# Editing an antibody Fv against a DUF1508 domain-containing protein

A leucine ends the chain of this target, a DUF1508 domain-containing protein from a Chloroflexota bacterium, and lies between the two variable domains of the starting antibody. All structures and binding changes described here are computed, not measured.

Target: MPTGEAVRLYGGRYILRPVSETENGQYQYTIYARQGHKMLDSDPAETKEQAMSNAQQLVSVLEKARQL

Starting Fv: VH: QVQLVQSGAEVKKPGASVKVSCKASGYTFTYHFIHWVRQAPGQGLEWMGTIFPYNGYTNYAQKFQGRVSMTRDTSTSTVYMELSSLRYEDTAVYYCARARMYFLSDDSVNEKSDTIYWGQGTLVTVSS VL: QSVLTQPASVSGSPGQSITISCTGTSSDVGDLDAVSWYQQHPGKAPKLMIYEDSKRASGVSSRFSGSKSGNTASLTISGLQAEDEADYYCFSRASDDTFVFGGGTKLTVL

In silico complex, binder last:
Amino acid sequence: MPTGEAVRLYGGRYILRPVSETENGQYQYTIYARQGHKMLDSDPAETKEQAMSNAQQLVSVLEKARQL
Amino acid sequence: QVQLVQSGAEVKKPGASVKVSCKASGYTFTYHFIHWVRQAPGQGLEWMGTIFPYNGYTNYAQKFQGRVSMTRDTSTSTVYMELSSLRYEDTAVYYCARARMYFLSDDSVNEKSDTIYWGQGTLVTVSS
Amino acid sequence: QSVLTQPASVSGSPGQSITISCTGTSSDVGDLDAVSWYQQHPGKAPKLMIYEDSKRASGVSSRFSGSKSGNTASLTISGLQAEDEADYYCFSRASDDTFVFGGGTKLTVL
Repeated sequence: MPTGEAVRLYGGRYILRPVSETENGQYQYTIYARQGHKMLDSDPAETKEQAMSNAQQLVSVLEKARQL
Repeated sequence: QVQLVQSGAEVKKPGASVKVSCKASGYTFTYHFIHWVRQAPGQGLEWMGTIFPYNGYTNYAQKFQGRVSMTRDTSTSTVYMELSSLRYEDTAVYYCARARMYFLSDDSVNEKSDTIYWGQGTLVTVSS
Repeated sequence: QSVLTQPASVSGSPGQSITISCTGTSSDVGDLDAVSWYQQHPGKAPKLMIYEDSKRASGVSSRFSGSKSGNTASLTISGLQAEDEADYYCFSRASDDTFVFGGGTKLTVL
């Protein structure tokens, strides 16, 4: 579990962690809830910057999608 | 037409469990969070928890942690809420409600993203 | 008691404006986050009126408006009509990433 690379969004409501073994050596992040549950994997990308952007966009959608 | 249809009323004794179903239709079931909200007679609305049918992720109000379990069956587009160790104060109408935003793709052009769809409610009475 | 405090009741006459407040009253709520307002008539499921603090849901009259400042959200109903008589609930995220309804406000139109 790569804990040293975690990125916290929305005050820790979402935690992004890199996926250590992606197909074809691409970059990818997993989105976790505050209590450690895996929620979703974001789309992989050729660069770390694009993979992070993909993950942030997914978190933005998820934040809206879970509200009543 | 988006529709949430809940199972019928239940009468239970204290200490028992109840499992209420909520069958969804008219949209892509896995794309929307489903929330459970209850309302005791003459009382306000109380949020119990939510489930994301895509992967079964759940989040419960602290008051119900340990007594509530929310599950889903994607083959029947149905969510379930089970409440255990029932007490008299659990007497309420239990609603399922679909969250207003879809998650994974464009939904049908006939579905409005700012609309909440509610089930008809299920009365659970806890009585000796 | 809800961690979101609303007045138990408010009243107004037809044509007047009224405001219902919703205040986060403990560290369990923190600053209010994307507040929604629900209207409920007796025997019916709640109806979404306002979401994301101030956006009106589809089909909701422009007489309804929402606002938020700091720890207090407000629902304002102008031009009161008899059909506005109902219970009103605010809804917001709690600091532990759960959600909470306010205790509800009974609006009476006299």

Numbering is sequential along each chain. Binder residues carry VH or VL, and unprefixed residues belong to the target. The site comprises that leucine, L68, with neighbouring Q67, a helix bearing L58 to R66, strand residues R13, A33, M39 and L40, and a loop bearing R34, H37 and K38. Each round is compared with the reference, the best design so far.

## VH N59W / VL S95Y

Engineered into the starting design, these edits loosen predicted binding. VH N59 only grazes R66, as VL S95 does R34. Large aromatics might crowd these margins, but the variant has no reliable pose, and neither edit can be singled out. Both are dropped.

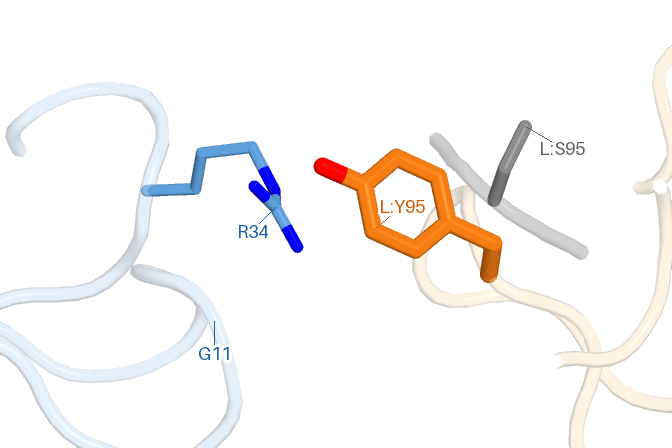
VL S95Y near target G11 and R34, with the old side chain gray, the new one orange and target residues blue. Only one of the repeated predictions is pictured each time, with dashes for its possible hydrogen bonds; the discussion ignores those that don't recur across predictions.

## VH Y57I

VH Y57I, applied to the same reference, yields a looser predicted binder. The CDR-H2 tyrosine lies against H37 and M39 and hydrogen bonds to R66. Isoleucine offers neither a flat ring nor a hydroxyl, which plausibly explains the decline, although its own placement is uncertain. The tyrosine stays.

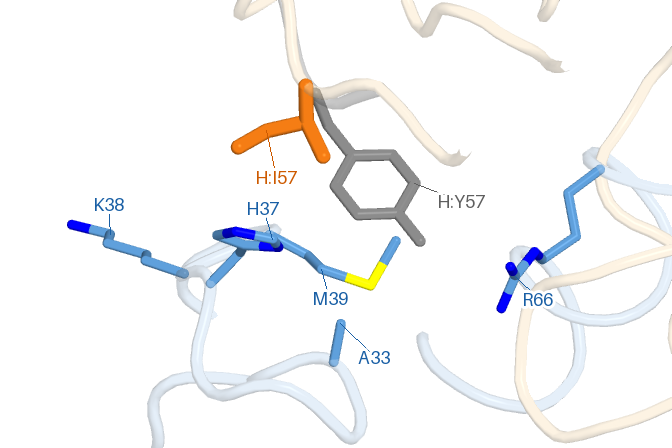
VH Y57I, overlaid on the earlier pose, with target A33, H37, K38, M39 and R66.

## VH Y54W / VL F99Y

This variant shows reduced binding in the prediction and is set aside. In the reference, VH Y54 rests on L40, and VL F99 on R66 and Q67. Both replacements remain aromatic but are larger, so a snug fit at either position could be responsible. No dependable pose is available to say which.

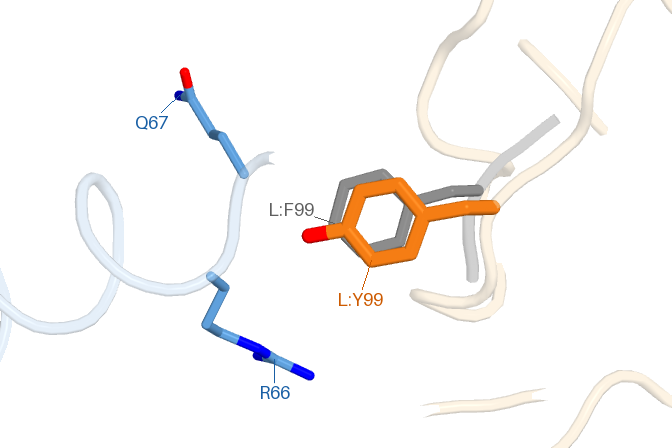
VL F99Y beside target R66 and Q67.

## VH Y54R / VH A97F

Introduced together, these edits greatly loosen predicted binding and are discarded. Arginine puts a charge where VH Y54 meets hydrophobic L40, while phenylalanine adds bulk where VH A97 just reaches L68. Either could be disruptive, and the complex is too uncertain to reveal new contacts.

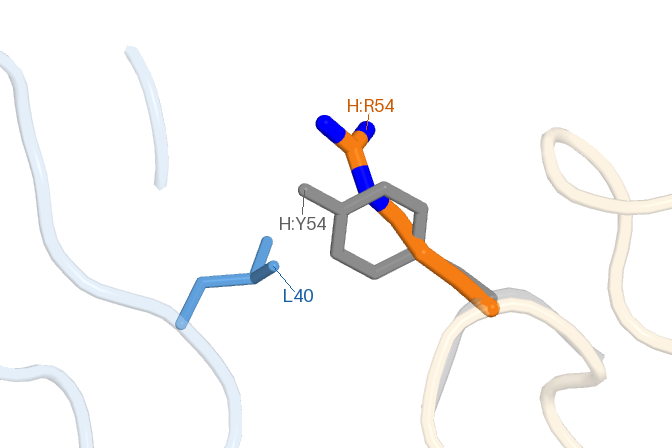
VH Y54R, overlaid on the earlier pose, beside target L40.

## VH Y102S

VH Y102S yields a much tighter predicted binder and becomes the reference. Tyrosine and serine alike only brush A65, and elsewhere VL D33 loses its salt bridge with R13, so the contacts do not explain the gain. A smaller residue may let CDR-H3 settle more comfortably.

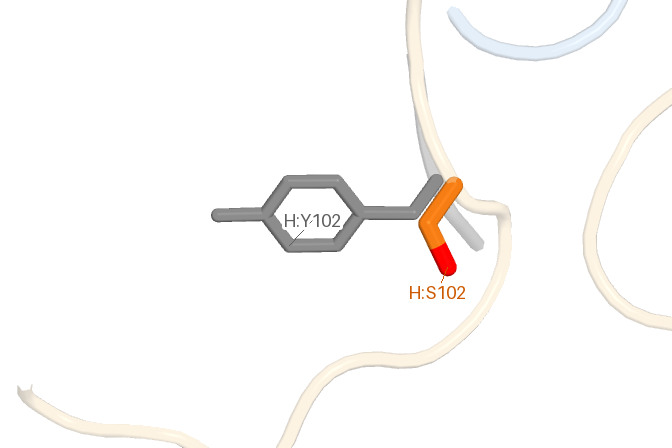
VH Y102S, with no target residue near enough to draw.

## VH G56Y / VH R100S

The variant shows sharply reduced predicted binding and is not kept. VH G56 skims H37, whereas tyrosine finds no stable contact. Position 100 of VH stays marginal to Q67 with either side chain. VL R93 gains a hydrogen bond to Q67, and VH F52 leaves L62. The glycine or the arginine may support its loop's shape, an effect that target contacts would not show.

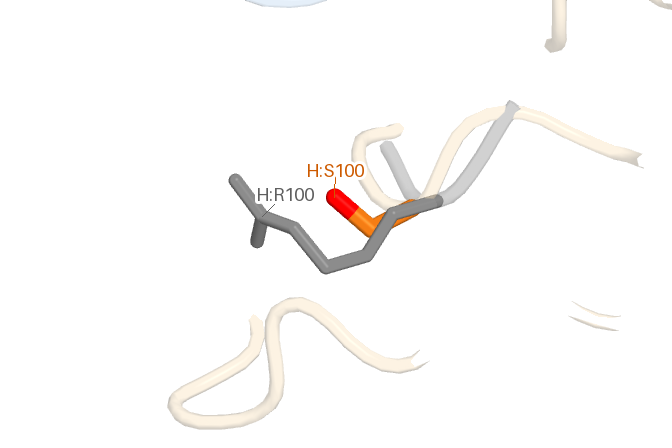
VH R100S, with no target residue within drawing range.

## VH T115Q

Built into the reference, VH T115Q preserves predicted binding. Neither side chain holds a contact at this CDR-H3 position. The salt bridge from VL D33 to R13 returns and VH F52 slips off L62, with no net benefit, so threonine is retained.

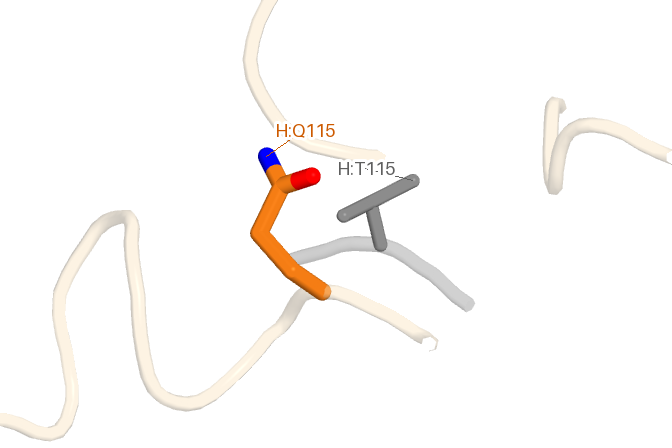
VH T115Q, with no target residue close enough to appear.

## VH F33M / VH F52V

This pair yields a far looser predicted binder, with no trustworthy pose. In the reference, VH F33 covers L62, A65 and R66, and VH F52 bridges M39 and L62. Flexible methionine and short valine remain hydrophobic but probably cannot cover the same surface, though their separate effects are unknown. Both rings stay.

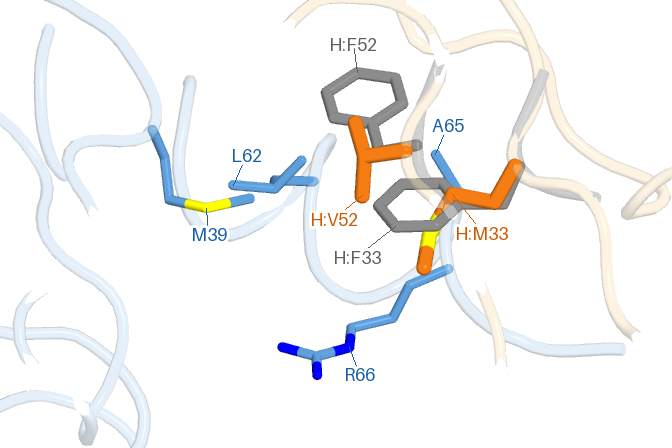
VH F33M / VH F52V, overlaid on the earlier pose, with target M39, L62, A65 and R66.

## VH I116V / VL A34F

The variant shows improved predicted binding, and both edits pass into the reference. Valine keeps the contact that VH I116 makes with L68. In CDR-L1, VL A34 scarcely reaches Q67, whereas phenylalanine lies against both K64 and Q67. A ring suits the methylene groups of these long polar side chains and is the likelier contributor, although it is never tested alone.

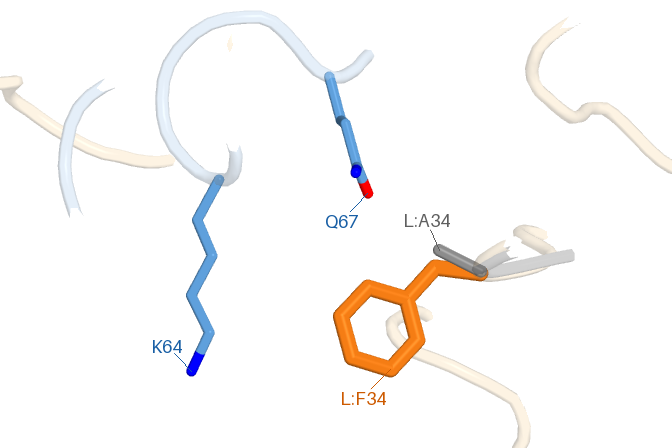
VL A34F with target K64 and Q67.

## VH M101F

Placed in the new reference, VH M101F leaves predicted binding about the same. Methionine touches K64 and A65, while phenylalanine keeps only K64, and VL F34 loses Q67. This CDR-H3 position appears to tolerate a ring without profiting from it, and methionine remains.

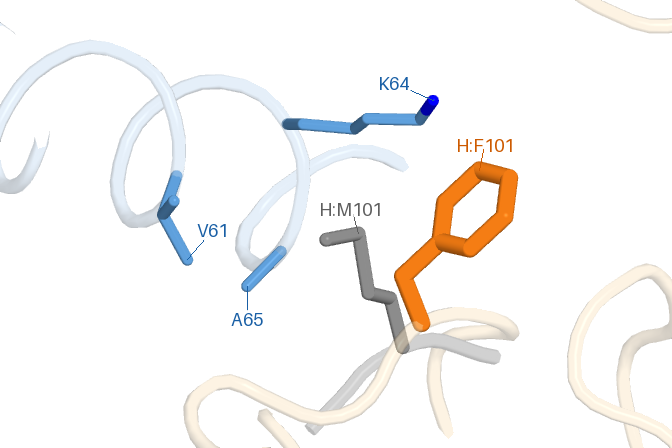
VH M101F with target V61, K64 and A65.

## VH N55S / VH F103L

These edits yield a binder predicted to match the reference, and are not adopted. VH N55 hydrogen bonds to the backbone of K38 and M39; serine keeps the M39 bond and also nestles against that residue. VH F103 here contacts only L40, whereas leucine also reaches L58, V61, L62 and A65. VH F52, however, loses M39 and L62, so the gains and losses may cancel.

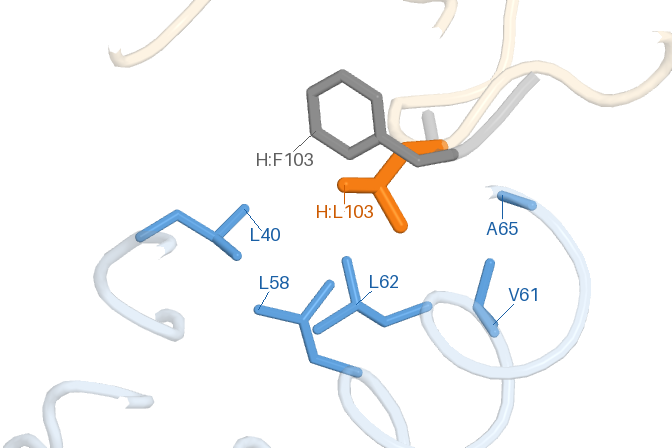
VH F103L among target L40, L58, V61, L62 and A65.

## VH A97K / VL D33H

The variant shows greatly reduced predicted binding, lacks a credible pose and is dropped. Histidine removes the negative charge of VL D33 near E63, which might be expected to help. Lysine, however, brings length and charge beside L68. Both replacements of VH A97 accompany large losses, suggesting limited room, though each comes with another edit.

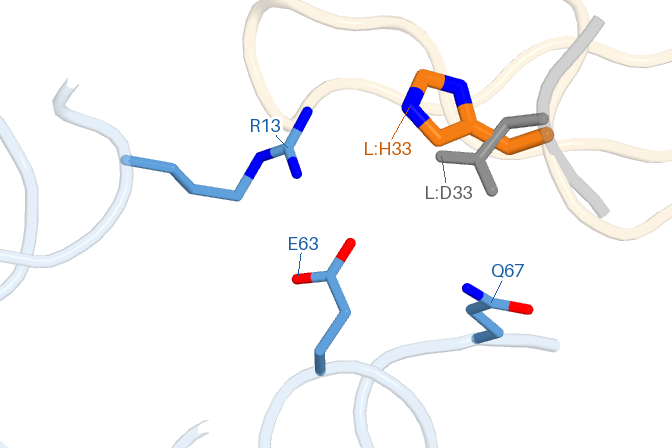
VL D33H, overlaid on the earlier pose, with target R13, E63 and Q67.

## VH F52Y / VL F99L

Engineered into the reference, these edits markedly loosen predicted binding and are rejected. The VH tyrosine contacts L40 instead of M39 and L62. The VL leucine only skirts R66, Q67 and L68, where phenylalanine presses on R66 and Q67. VH N55 also loses its K38 bond and VH Y57 leaves A33. VH F103 gains L58, V61 and L62, which apparently cannot compensate.

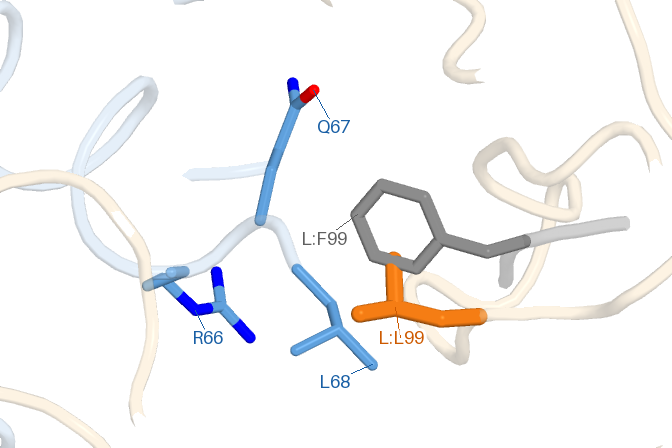
VL F99L with target R66, Q67 and L68.

## VH D114Y / VL R93P

This pair yields a tighter predicted binder and is carried forward. Position 114 of VH has no lasting contact before or after. VL R93 forms a salt bridge with E63 and rests on R13, but holds its positive charge close to both R13 and R66. Proline gives this up and only grazes R66 and Q67. VL D97 gains a backbone hydrogen bond to R66, while VH Y57 loses its bond to that residue. Relief of repulsion is a reasonable explanation, but the VH edit may also contribute.

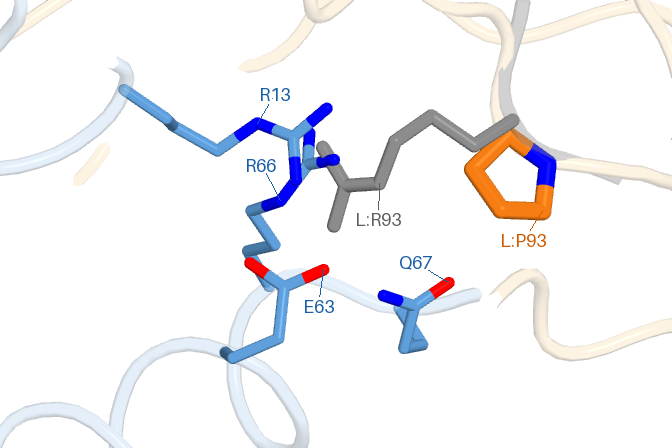
VL R93P with target R13, E63, R66 and Q67.

## VL F91Y

The VL F91Y variant shows essentially unchanged predicted binding. Tyrosine keeps the ring's contact with L68 and adds a hydrogen bond to its backbone, and VH W118 also meets L68. VL S36 loses its own bond to that backbone, so one donor seems simply to replace another. Phenylalanine stays.

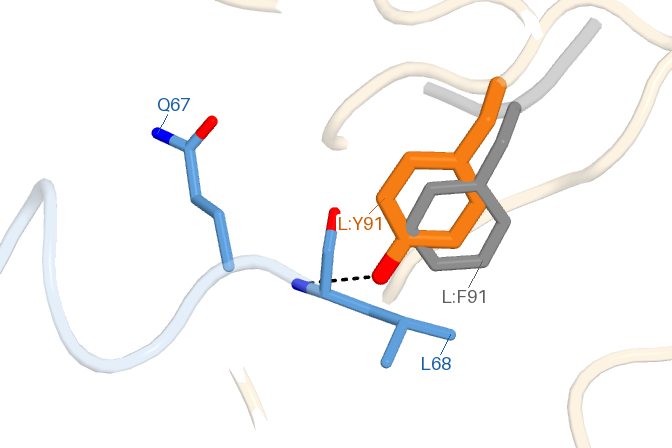
VL F91Y beside target Q67 and L68.

## The resulting design

The best design carries VH Y102S/D114Y/I116V and VL A34F/R93P. Its modelled interface is confident, and it is predicted to bind far better than the start.

Final Fv: VH: QVQLVQSGAEVKKPGASVKVSCKASGYTFTYHFIHWVRQAPGQGLEWMGTIFPYNGYTNYAQKFQGRVSMTRDTSTSTVYMELSSLRYEDTAVYYCARARMSFLSDDSVNEKSYTVYWGQGTLVTVSS VL: QSVLTQPASVSGSPGQSITISCTGTSSDVGDLDFVSWYQQHPGKAPKLMIYEDSKRASGVSSRFSGSKSGNTASLTISGLQAEDEADYYCFSPASDDTFVFGGGTKLTVL

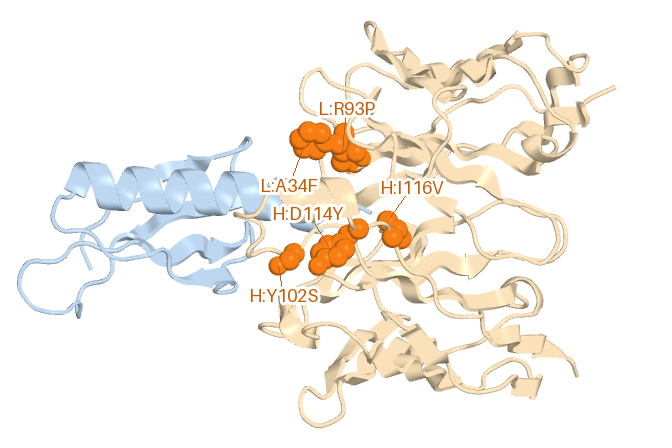
The whole final complex, with the target pale blue, the binder pale orange and side chains that differ from the start as orange spheres.

## What the target asks of a binder

The predictions favor a close enclosure of L68, with hydrophobic walls from VH V116 and VL F91, backbone hydrogen bonds from VL S36 and VL Y38, and a small residue at VH 97. VH H35 borders this pocket and bonds to the backbone of R66.

Along the helix they favor rings: VH F33 over L62, A65 and R66, VH F52 between M39 and L62, VL F99 against R66 and Q67, and VL F34 against K64 and Q67. On the strand side, VH Y54 covers L40, VH Y57 covers A33, H37 and M39, and a small polar residue at VH 55 bonds to the backbone. Near R13, R34 and R66, the acidic VL D97 and an uncharged VL 93 appear suitable. VH 101 and VH 103 tolerate the hydrophobic alternatives tried.

The clearest single preference is for serine over tyrosine at VH 102, despite its minimal contact, followed by tyrosine over isoleucine at VH 57. Paired edits argue more tentatively against changing the rings at VH 33, 52 and 54 or VL 99, and against adding bulk at VH 56, 59 and 97 or VL 95.